The target is a ubiquitin-like domain-containing protein from Paramecium.

Target sequence: MIIYGAFDKKFSNNRINMKPFQVDISPNSTIEELKILITLQFTNLSLEEFDILNSQGIRQREISSVQGLYQERQDVIQIFVANSSNLNAACCNLI

Starting minibinder sequence: MEEEEEEEEEREERRFRRMIRILFRIAKKMGDEELVEYLEELKHNKDYKEAREIFAEFLRSRR

Folding the sequences together gives this model.
């Protein structure tokens, strides 16, 4: 399963070249495990400083399955890396 | 002098500990005691490279 990642516009970390990336991961893996793989590509990125957003901008819980990132009618699974301030992730109720 | 290098080292160590904990959880769920023993050696030796390689392999092929 290939996931396409990009850094959210508000994400800021001067130690990292924040270019788009790809991750190959099993759909049975957790978001926590996905985050760790991302830090292997961006070694200056700490696990505590970012969250994973789905293609809708909704923050994913670390215990959630990566399979939940899949959305029907999409050929590409897209995620975003965002600061743990999570301002954009709070929209899943009403907005 | 090299405080930035020491921070990177600390960051890598925190990542290593998280990876090792996850790998132990996977190995115990599989019931693979030989892998658990191997992981204990990796943890003791702080073999970051091997842990990274095993971690990536498990997450690609995990069932």
């Amino acid at each position: 399963m290939i996931i396409y990642g990009a850094f959210d516009k508000k994400f800021s970390n001067n130690r990292i070249n924040m270019k788009p990336f790809q991750v190959d991961i099993s759909p049975n893996s957790t978001i926590e495990e996905l985050k760790i793989l991302i830090t292997l590509q961006f070694t200056n990125l700490s696990l505590e400083e970012f969250d994973i957003l789905n293609s809708q901008g909704i923050r994913q819980r670390e215990i959630s399955s990566v399979q939940g990132l899949y959305q029907e009618r999409q050929d590409v699974i897209q995620i975003f890396v965002a600061n743990s301030s999570n301002l954009n992730a709070a929209c899943c109720n009403l907005i | 002098m090299e405080e930035e290098e020491e921070e990177e080292e600390e960051r890598e160590e925190r990542r290593f500990r998280r990876m090792i904990r996850i790998l132990f959880r996977i190995a115990k769920k599989m019931g693979d005691e030989e892998l658990v023993e191997y992981l204990e050696e990796l943890k003791h030796n702080k073999d970051y490279k091997e842990a990274r390689e095993i971690f990536a392999e498990f997450l690609r092929s995990r069932r």

All structures and binding outcomes described here are computed predictions, and none has been measured experimentally.

## Variant 1: R11W

R11W replaces Arg11 in the binder's first helix, which hydrogen-bonds to target Asn44 and the Thr43 backbone, rests against Asn44 and Ser46, and lies near the target's like-charged Arg15. With this substitution, the predicted association deteriorates. No reliable pose emerges, so a poor fit of the bulky indole on this polar loop is only a conjecture. The starting design remains the template, the best design so far and the basis of the next variant.

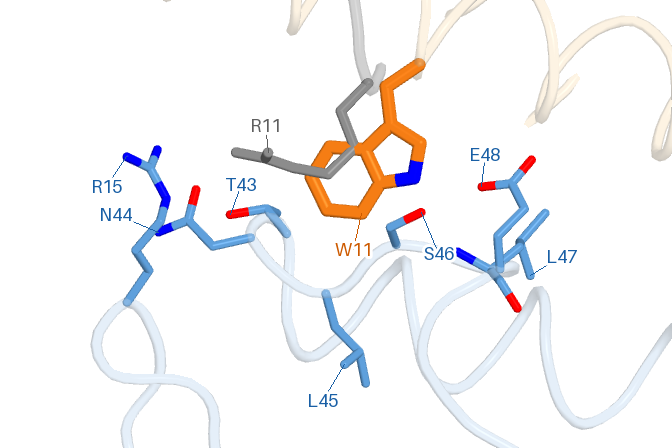
R11W, with the old side chain in gray, the new one in orange, and target residues including Thr43, Asn44 and Ser46 in blue. These views use one predicted model apiece and draw its polar contacts as dashes; the description keeps to bonds found in a majority of the models.

## Variant 2: R11N/R62L

R11N/R62L alters binder Arg11 again, along with Arg62 in the C-terminal tail, which forms a salt bridge with target Glu33 and a backbone hydrogen bond to Ser26. Under these substitutions, computed affinity goes down, and the template is retained. The binder cannot be placed with confidence. Leucine cannot form the salt bridge and asparagine has less reach than arginine, so either could be responsible.

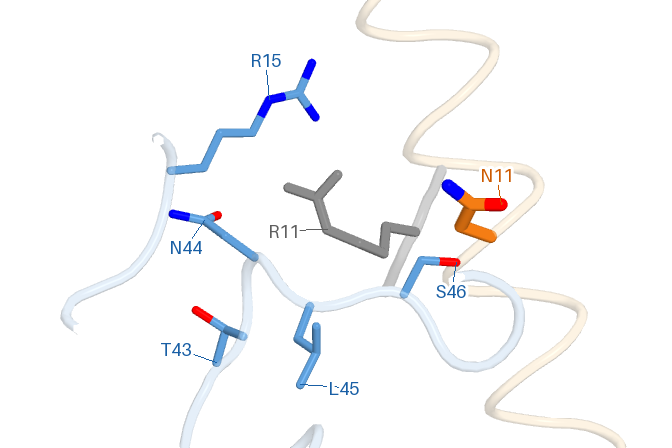
R11N beside target Arg15, Thr43, Asn44 and Ser46.

## Variant 3: R11M/R63V

R11M/R63V changes binder Arg11, at the target's Thr43 to Ser46 loop, and the binder's terminal Arg63, which grazes target Asn28. For predicted binding, the pair is inconsequential and is not adopted. Met11 loses the hydrogen bonds but still lies against target Asn44 and Ser46. Val63 makes a backbone hydrogen bond to target Asn28, and binder Arg21 gains a salt bridge with target Glu32. A long, flexible side chain may suffice at position 11, although these gains could mask a loss.

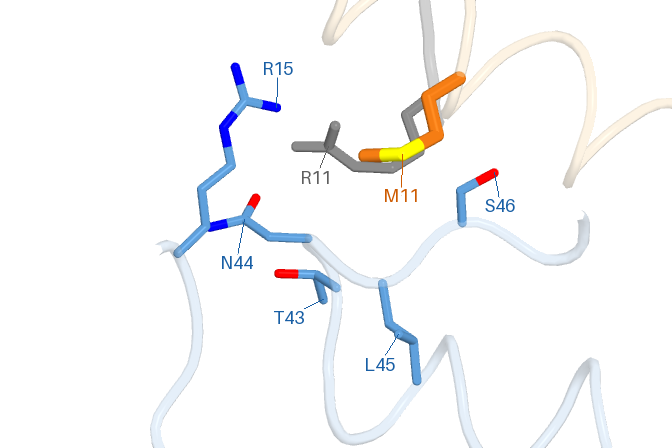
R11M with target Thr43, Asn44 and Ser46.

## Variant 4: R52D/F55M

R52D/F55M affects the binder's third helix, where Arg52 touches target Leu40 and Phe55 covers target Glu33, Ile36 and Leu37. The pair is expected to weaken the complex greatly and is discarded. No dependable pose is obtained. Placing a carboxylate beside a hydrophobic patch and taking an aromatic ring off that patch are both plausible causes.

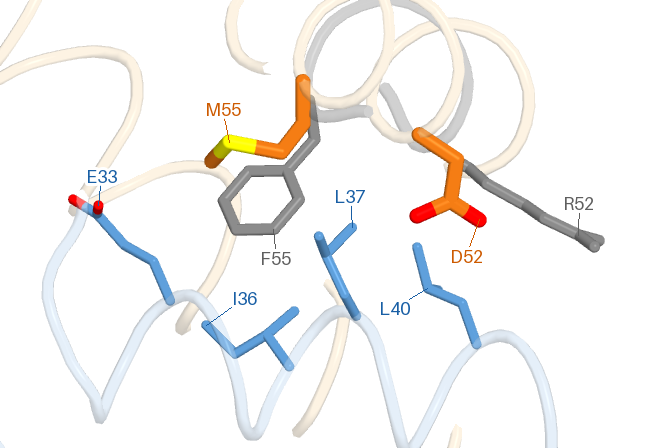
R52D/F55M laid onto the earlier design's pose, with target Glu33, Ile36, Leu37 and Leu40.

## Variant 5: M1N/L59I

M1N/L59I replaces binder Met1, which has no stable target contact, and Leu59 in the third helix, which sits against target Ile25, Glu33 and Leu37 and shares a main-chain hydrogen bond with Ser26. For this variant, predicted affinity improves greatly, and it becomes the template.

Asn1 stays off the interface and Ile59 keeps leucine's partners, while binder Arg18 and Met19 lose contact with target Ile36 and Leu40, respectively. These contacts do not explain the gain, though the β-branched isoleucine may fit the same surface more closely.

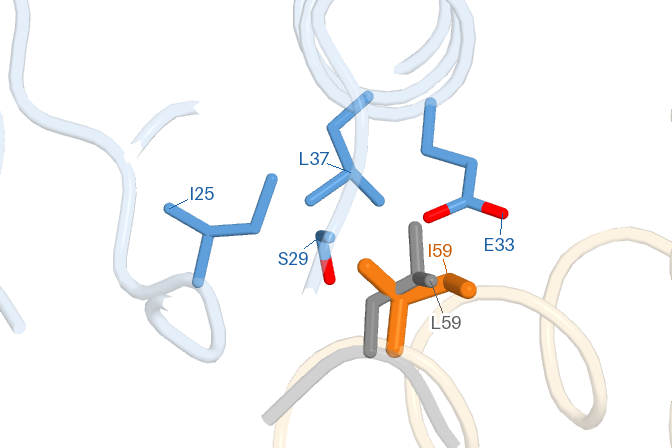
L59I among target Ile25, Ser29, Glu33 and Leu37.

## Variant 6: E4W/R63S

E4W/R63S changes two peripheral binder residues, Glu4 and Arg63, which only brush target Arg15 and Asn28, respectively. Relative to the template, the pair is predicted to be neutral for binding, and it is not kept. Neither new residue holds a target contact, suggesting that even a large hydrophobic side chain adds little without a surface to meet.

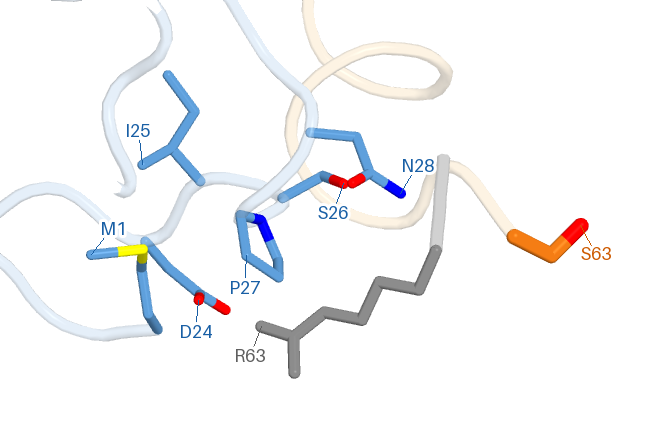
R63S near target Ser26, Pro27 and Asn28.

## Variant 7: R62K

R62K exchanges the binder's tail arginine, which pairs with target Glu33 and makes a backbone hydrogen bond to Ser26. With this substitution, the modelled association improves, and the variant becomes the template. Lys62 preserves both interactions and also settles against target Ser29. The slimmer lysine probably fits this loop better while still offering a positive charge to the glutamate.

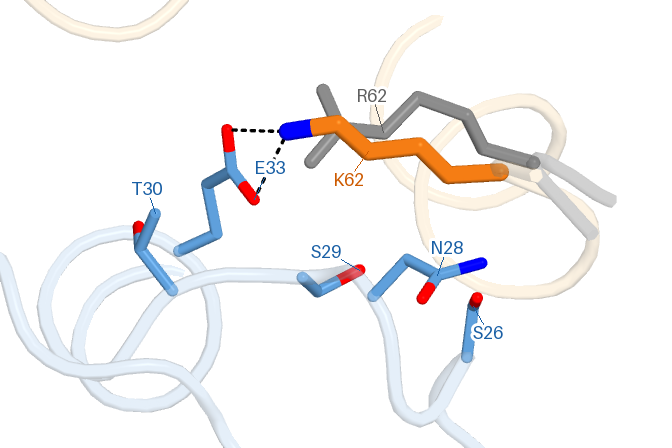
R62K with target Ser26, Ser29 and Glu33.

## Variant 8: E7A

E7A shortens Glu7, a residue of the binder's first helix with no persistent target contact. Under this substitution, predicted affinity holds steady, and the template is unchanged. Ala7 is equally detached, so the charge here appears to matter little to the interface.

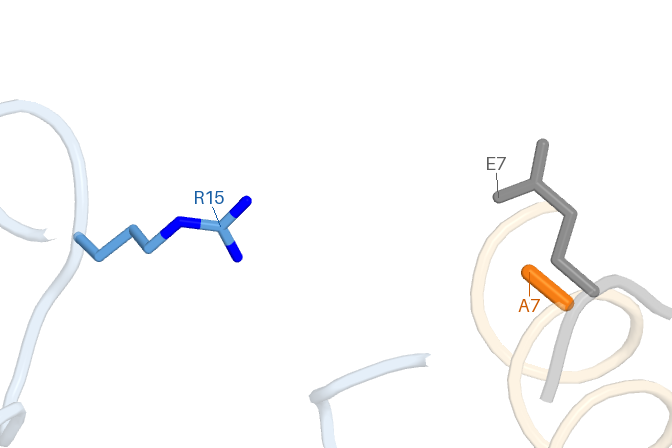
E7A with target Arg15.

## Variant 9: I59L

I59L restores the binder's original leucine. In the current template, Ile59 contacts target Ile25, Glu33 and Leu37 and makes backbone hydrogen bonds to Ser26 and Ser29. For computed binding, the reversion is very harmful, so isoleucine stays.

Leu59 retains every contact except the bond to target Ser29. Because binder Asn1 is still present, the result points to position 59 as the source of the gain in variant 5. That gain came without the Ser29 bond, so side-chain shape seems the likelier common cause.

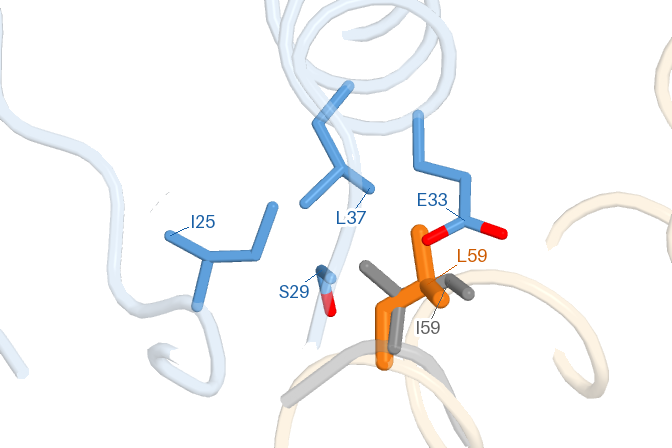
I59L against target Ile25, Ser29, Glu33 and Leu37.

## Variant 10: R52A/S61A

R52A/S61A places two alanines in the binder's third helix, where Arg52 meets target Leu40 and Ser61 skims target Ser26. The pair is expected to strengthen the complex and enters the template. Both alanines keep those contacts, and binder Met19 again reaches target Leu40. Removing a large charged group may let the hydrophobic surfaces close together, and alanine also favors a helix, but neither substitution can be credited alone.

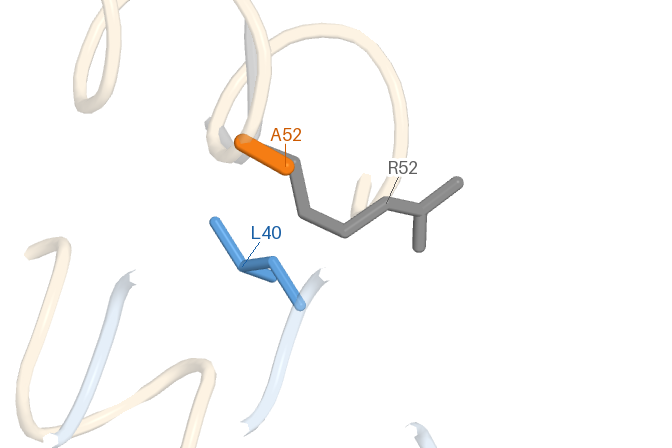
R52A beside target Leu40.

## Variant 11: E8A/R18P

E8A/R18P alters the binder's first helix, where Glu8 grazes target Asn44, and Arg18 touches target Leu47 and forms salt bridges with target Glu32 and Glu62. For this variant, predicted affinity holds steady, and the template stands. Pro18 keeps only the Leu47 contact, and binder Arg11 loses its hold on target Thr43, Asn44 and Ser46. These interactions may be dispensable, although the contacts do not explain why a helix-disrupting proline is tolerated.

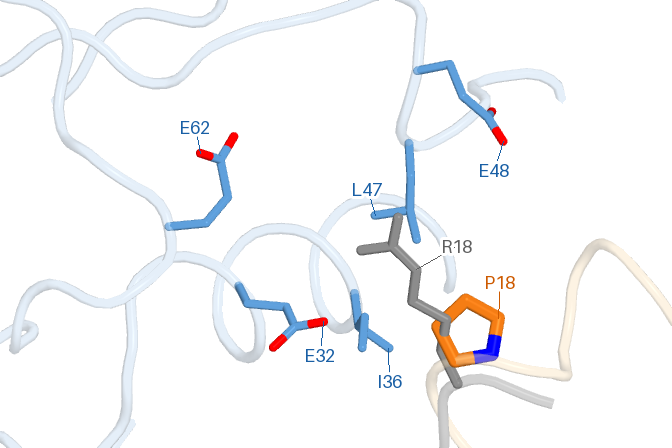
R18P with target Glu32, Leu47 and Glu62.

## Variant 12: A56L/R60K

A56L/R60K modifies the binder's third helix, where Ala56 scarcely reaches target Leu37 and Arg60 lies against target Asp24 in a salt bridge. Relative to the template, the pair is predicted to be strongly detrimental, and it is dropped.

Leu56 contacts target Leu37 and Leu40, Lys60 preserves the interactions with target Asp24, and binder Lys62 leaves target Ser29. Since the change at position 60 is conservative, the likelier cause is leucine crowding a closely fitted interface, despite its added contacts.

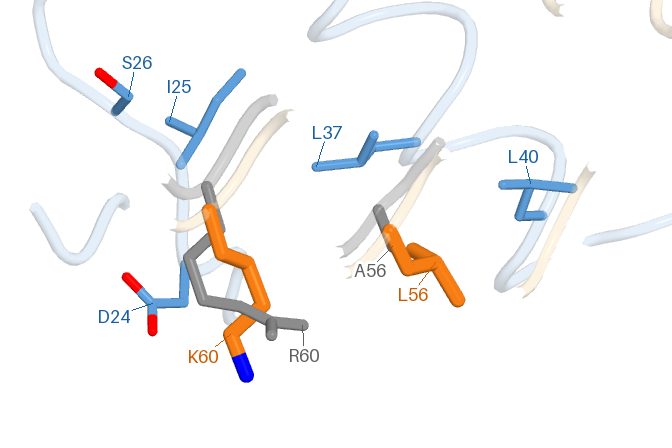
A56L/R60K with target Asp24, Leu37 and Leu40.

## Variant 13: I22H/F55I

I22H/F55I replaces Ile22 of the binder's first helix, which rests on target Glu32 and Glu33, and binder Phe55, which spans target Glu33, Ile36 and Leu37. With these substitutions, the predicted association deteriorates sharply, and neither is kept.

His22 hydrogen-bonds to target Glu33 and touches Ile36, while Ile55 reaches only target Ile36. Contacts shift elsewhere too: binder Arg25 gains a salt bridge with target Glu32, for example, and binder Arg15 leaves target Leu40. New polar contacts apparently fail to replace lost nonpolar packing, though the two substitutions cannot be separated.

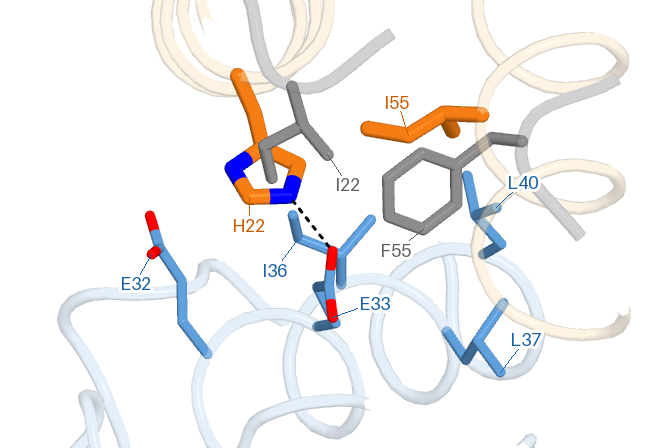
I22H/F55I facing target Glu32, Glu33, Ile36 and Leu37.

## Variant 14: E3L

E3L changes Glu3, near the start of the binder's first helix and without a lasting target contact. Under this substitution, computed affinity stays level, and the template is retained. Leu3 finds no partner either, presumably because it is too far from the target.

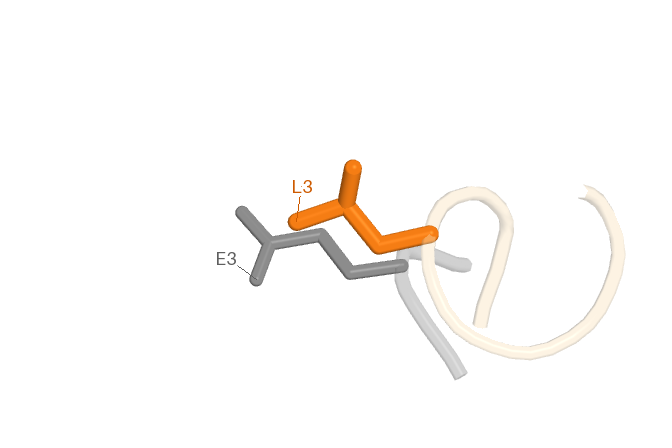
E3L, with no target residue near enough to be drawn.

## Variant 15: R15Y

R15Y replaces Arg15 of the binder's first helix, which lies across target Ile36, Thr39 and Leu40 and hydrogen-bonds to the Thr39 backbone. For predicted binding, the substitution is very harmful, and arginine is retained. The resulting pose is too uncertain to interpret. Arginine combines a flexible nonpolar stem with a hydrogen-bonding tip, an arrangement that the large, rigid tyrosine may be unable to reproduce.

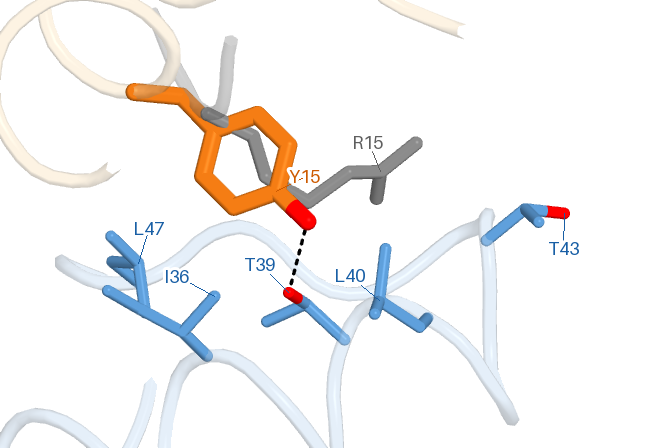
R15Y beside target Ile36, Thr39 and Leu40.

## Variant 16: L39I/R60A

L39I/R60A changes Leu39 of the binder's second helix, which has no regular target contact, and binder Arg60, the salt-bridge partner of target Asp24. The pair is expected to leave the strength of the complex about unchanged and is not adopted. Ile39 remains off the interface, while Ala60 touches target Asp24 without a charge pair. That salt bridge therefore seems to contribute little.

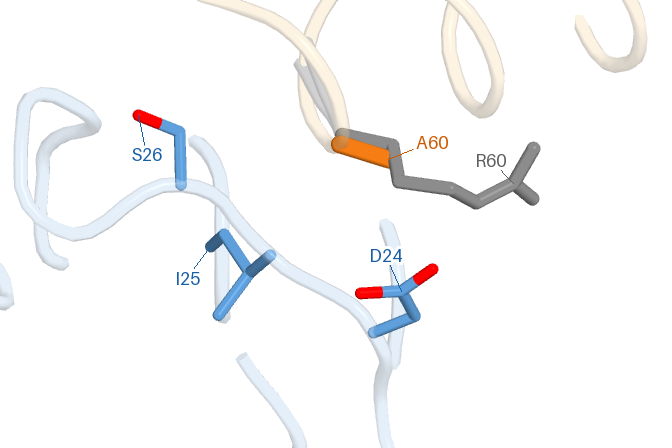
R60A with target Asp24, Ile25 and Ser26.

## Variant 17: R11F/R60H

R11F/R60H removes two binder arginines: Arg11, which hydrogen-bonds to the target's Thr43 backbone and touches Asn44 and Ser46, and Arg60, paired with target Asp24. For this variant, predicted affinity declines steeply, and the template stands.

Phe11 touches only target Ser46, and His60 hydrogen-bonds to the target's Asp24 backbone. Among other shifts, binder Met19 leaves target Leu40 and binder Ile59 loses its bond to target Ser29. Given the earlier results for Trp11 and Ala60, an aromatic ring at position 11 is the more probable cause, although histidine may contribute.

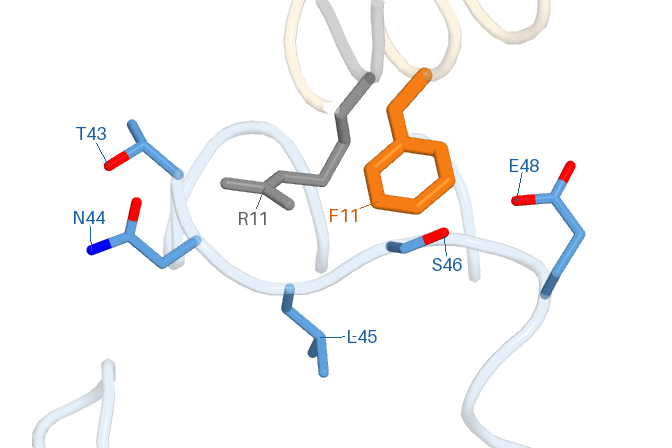
R11F at target Thr43, Asn44 and Ser46.

## Variant 18: R15H/I59V

R15H/I59V changes binder Arg15, which contacts target Ile36, Thr39 and Leu40, and binder Ile59, seated against target Ile25, Glu33 and Leu37. Relative to the template, the pair is predicted to be neutral, and it is not carried forward.

Val59 keeps all of isoleucine's contacts, consistent with a preference for β-branching. His15 meets target Thr39, Ser46 and Leu47 and hydrogen-bonds to the Leu47 backbone. Its smaller ring may find an alternative fit unavailable to tyrosine, though the two substitutions could also offset each other.

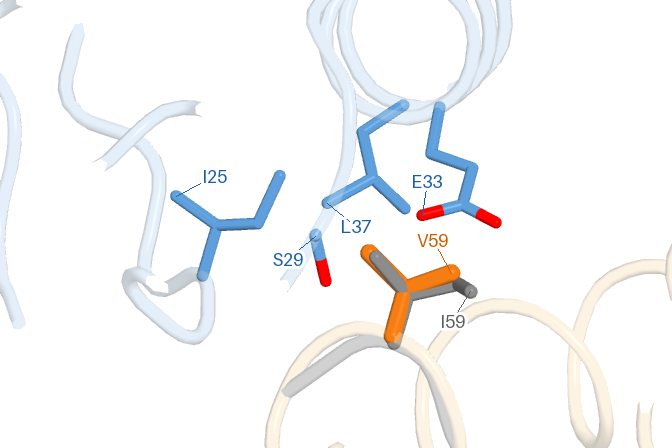
I59V among target Ile25, Ser29, Glu33 and Leu37.

## Variant 19: K62T/R63Y

K62T/R63Y alters the binder's tail, where Lys62 engages target Ser26, Ser29 and Glu33, and Arg63 makes a backbone hydrogen bond to target Asn28. With these substitutions, the modelled association deteriorates, and the template is kept.

Thr62 only brushes target Ser26 and Pro27, and Tyr63 just reaches target Asn28. Contacts along the binder's first helix also rearrange. The short, uncharged threonine cannot form the salt bridge to target Glu33, which plausibly loosens the tail, but a role for tyrosine is not excluded.

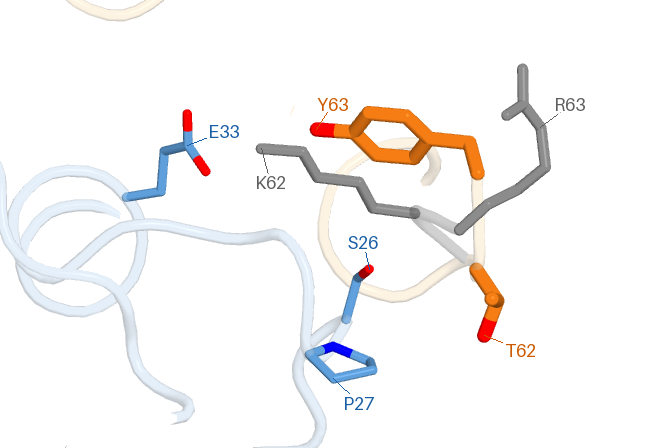
K62T/R63Y, with the old binder laid onto the new pose, near target Ser26, Pro27 and Glu33.

## The resulting design and the target's preferences

The best design is variant 10, which carries M1N/R52A/L59I/S61A/R62K and is predicted, with a confidently modelled interface, to bind far better than the starting design.

Final sequence: NEEEEEEEEEREERRFRRMIRILFRIAKKMGDEELVEYLEELKHNKDYKEAAEIFAEFIRAKR

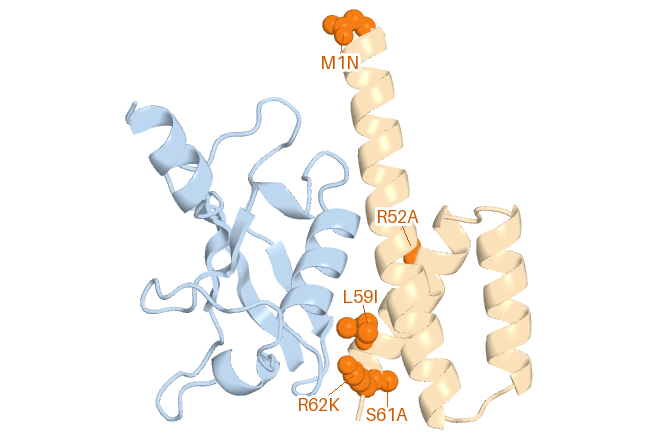
The whole final complex, with the target in pale blue, the binder in pale orange and the side chains that differ from the start as orange spheres.

The predictions favor a binder that closely covers the target's hydrophobic Ile25, Ile36, Leu37 and Leu40. The clearest preference is for a β-branched residue at binder position 59, where isoleucine far outperforms leucine and valine appears acceptable. Binder Met19, Ile22 and Phe55 complete this surface. Both variants lacking Phe55 fare much worse, although each carries a second substitution. Small residues seem to suit binder positions 52, 56 and 61, while aspartate at 52 and leucine at 56 are best avoided, again on evidence from paired substitutions.

Around this core, the predictions favor a long, positive side chain at binder position 62, preferably lysine, to pair with target Glu33. Binder position 15 suits arginine and possibly histidine, but not tyrosine. Position 11 accepts flexible arginine or methionine and appears to disfavor aromatic rings. By contrast, the salt bridges of binder Arg18 and Arg60 seem dispensable, and the substitutions tried near the N-terminus offer no evident gain in predicted binding.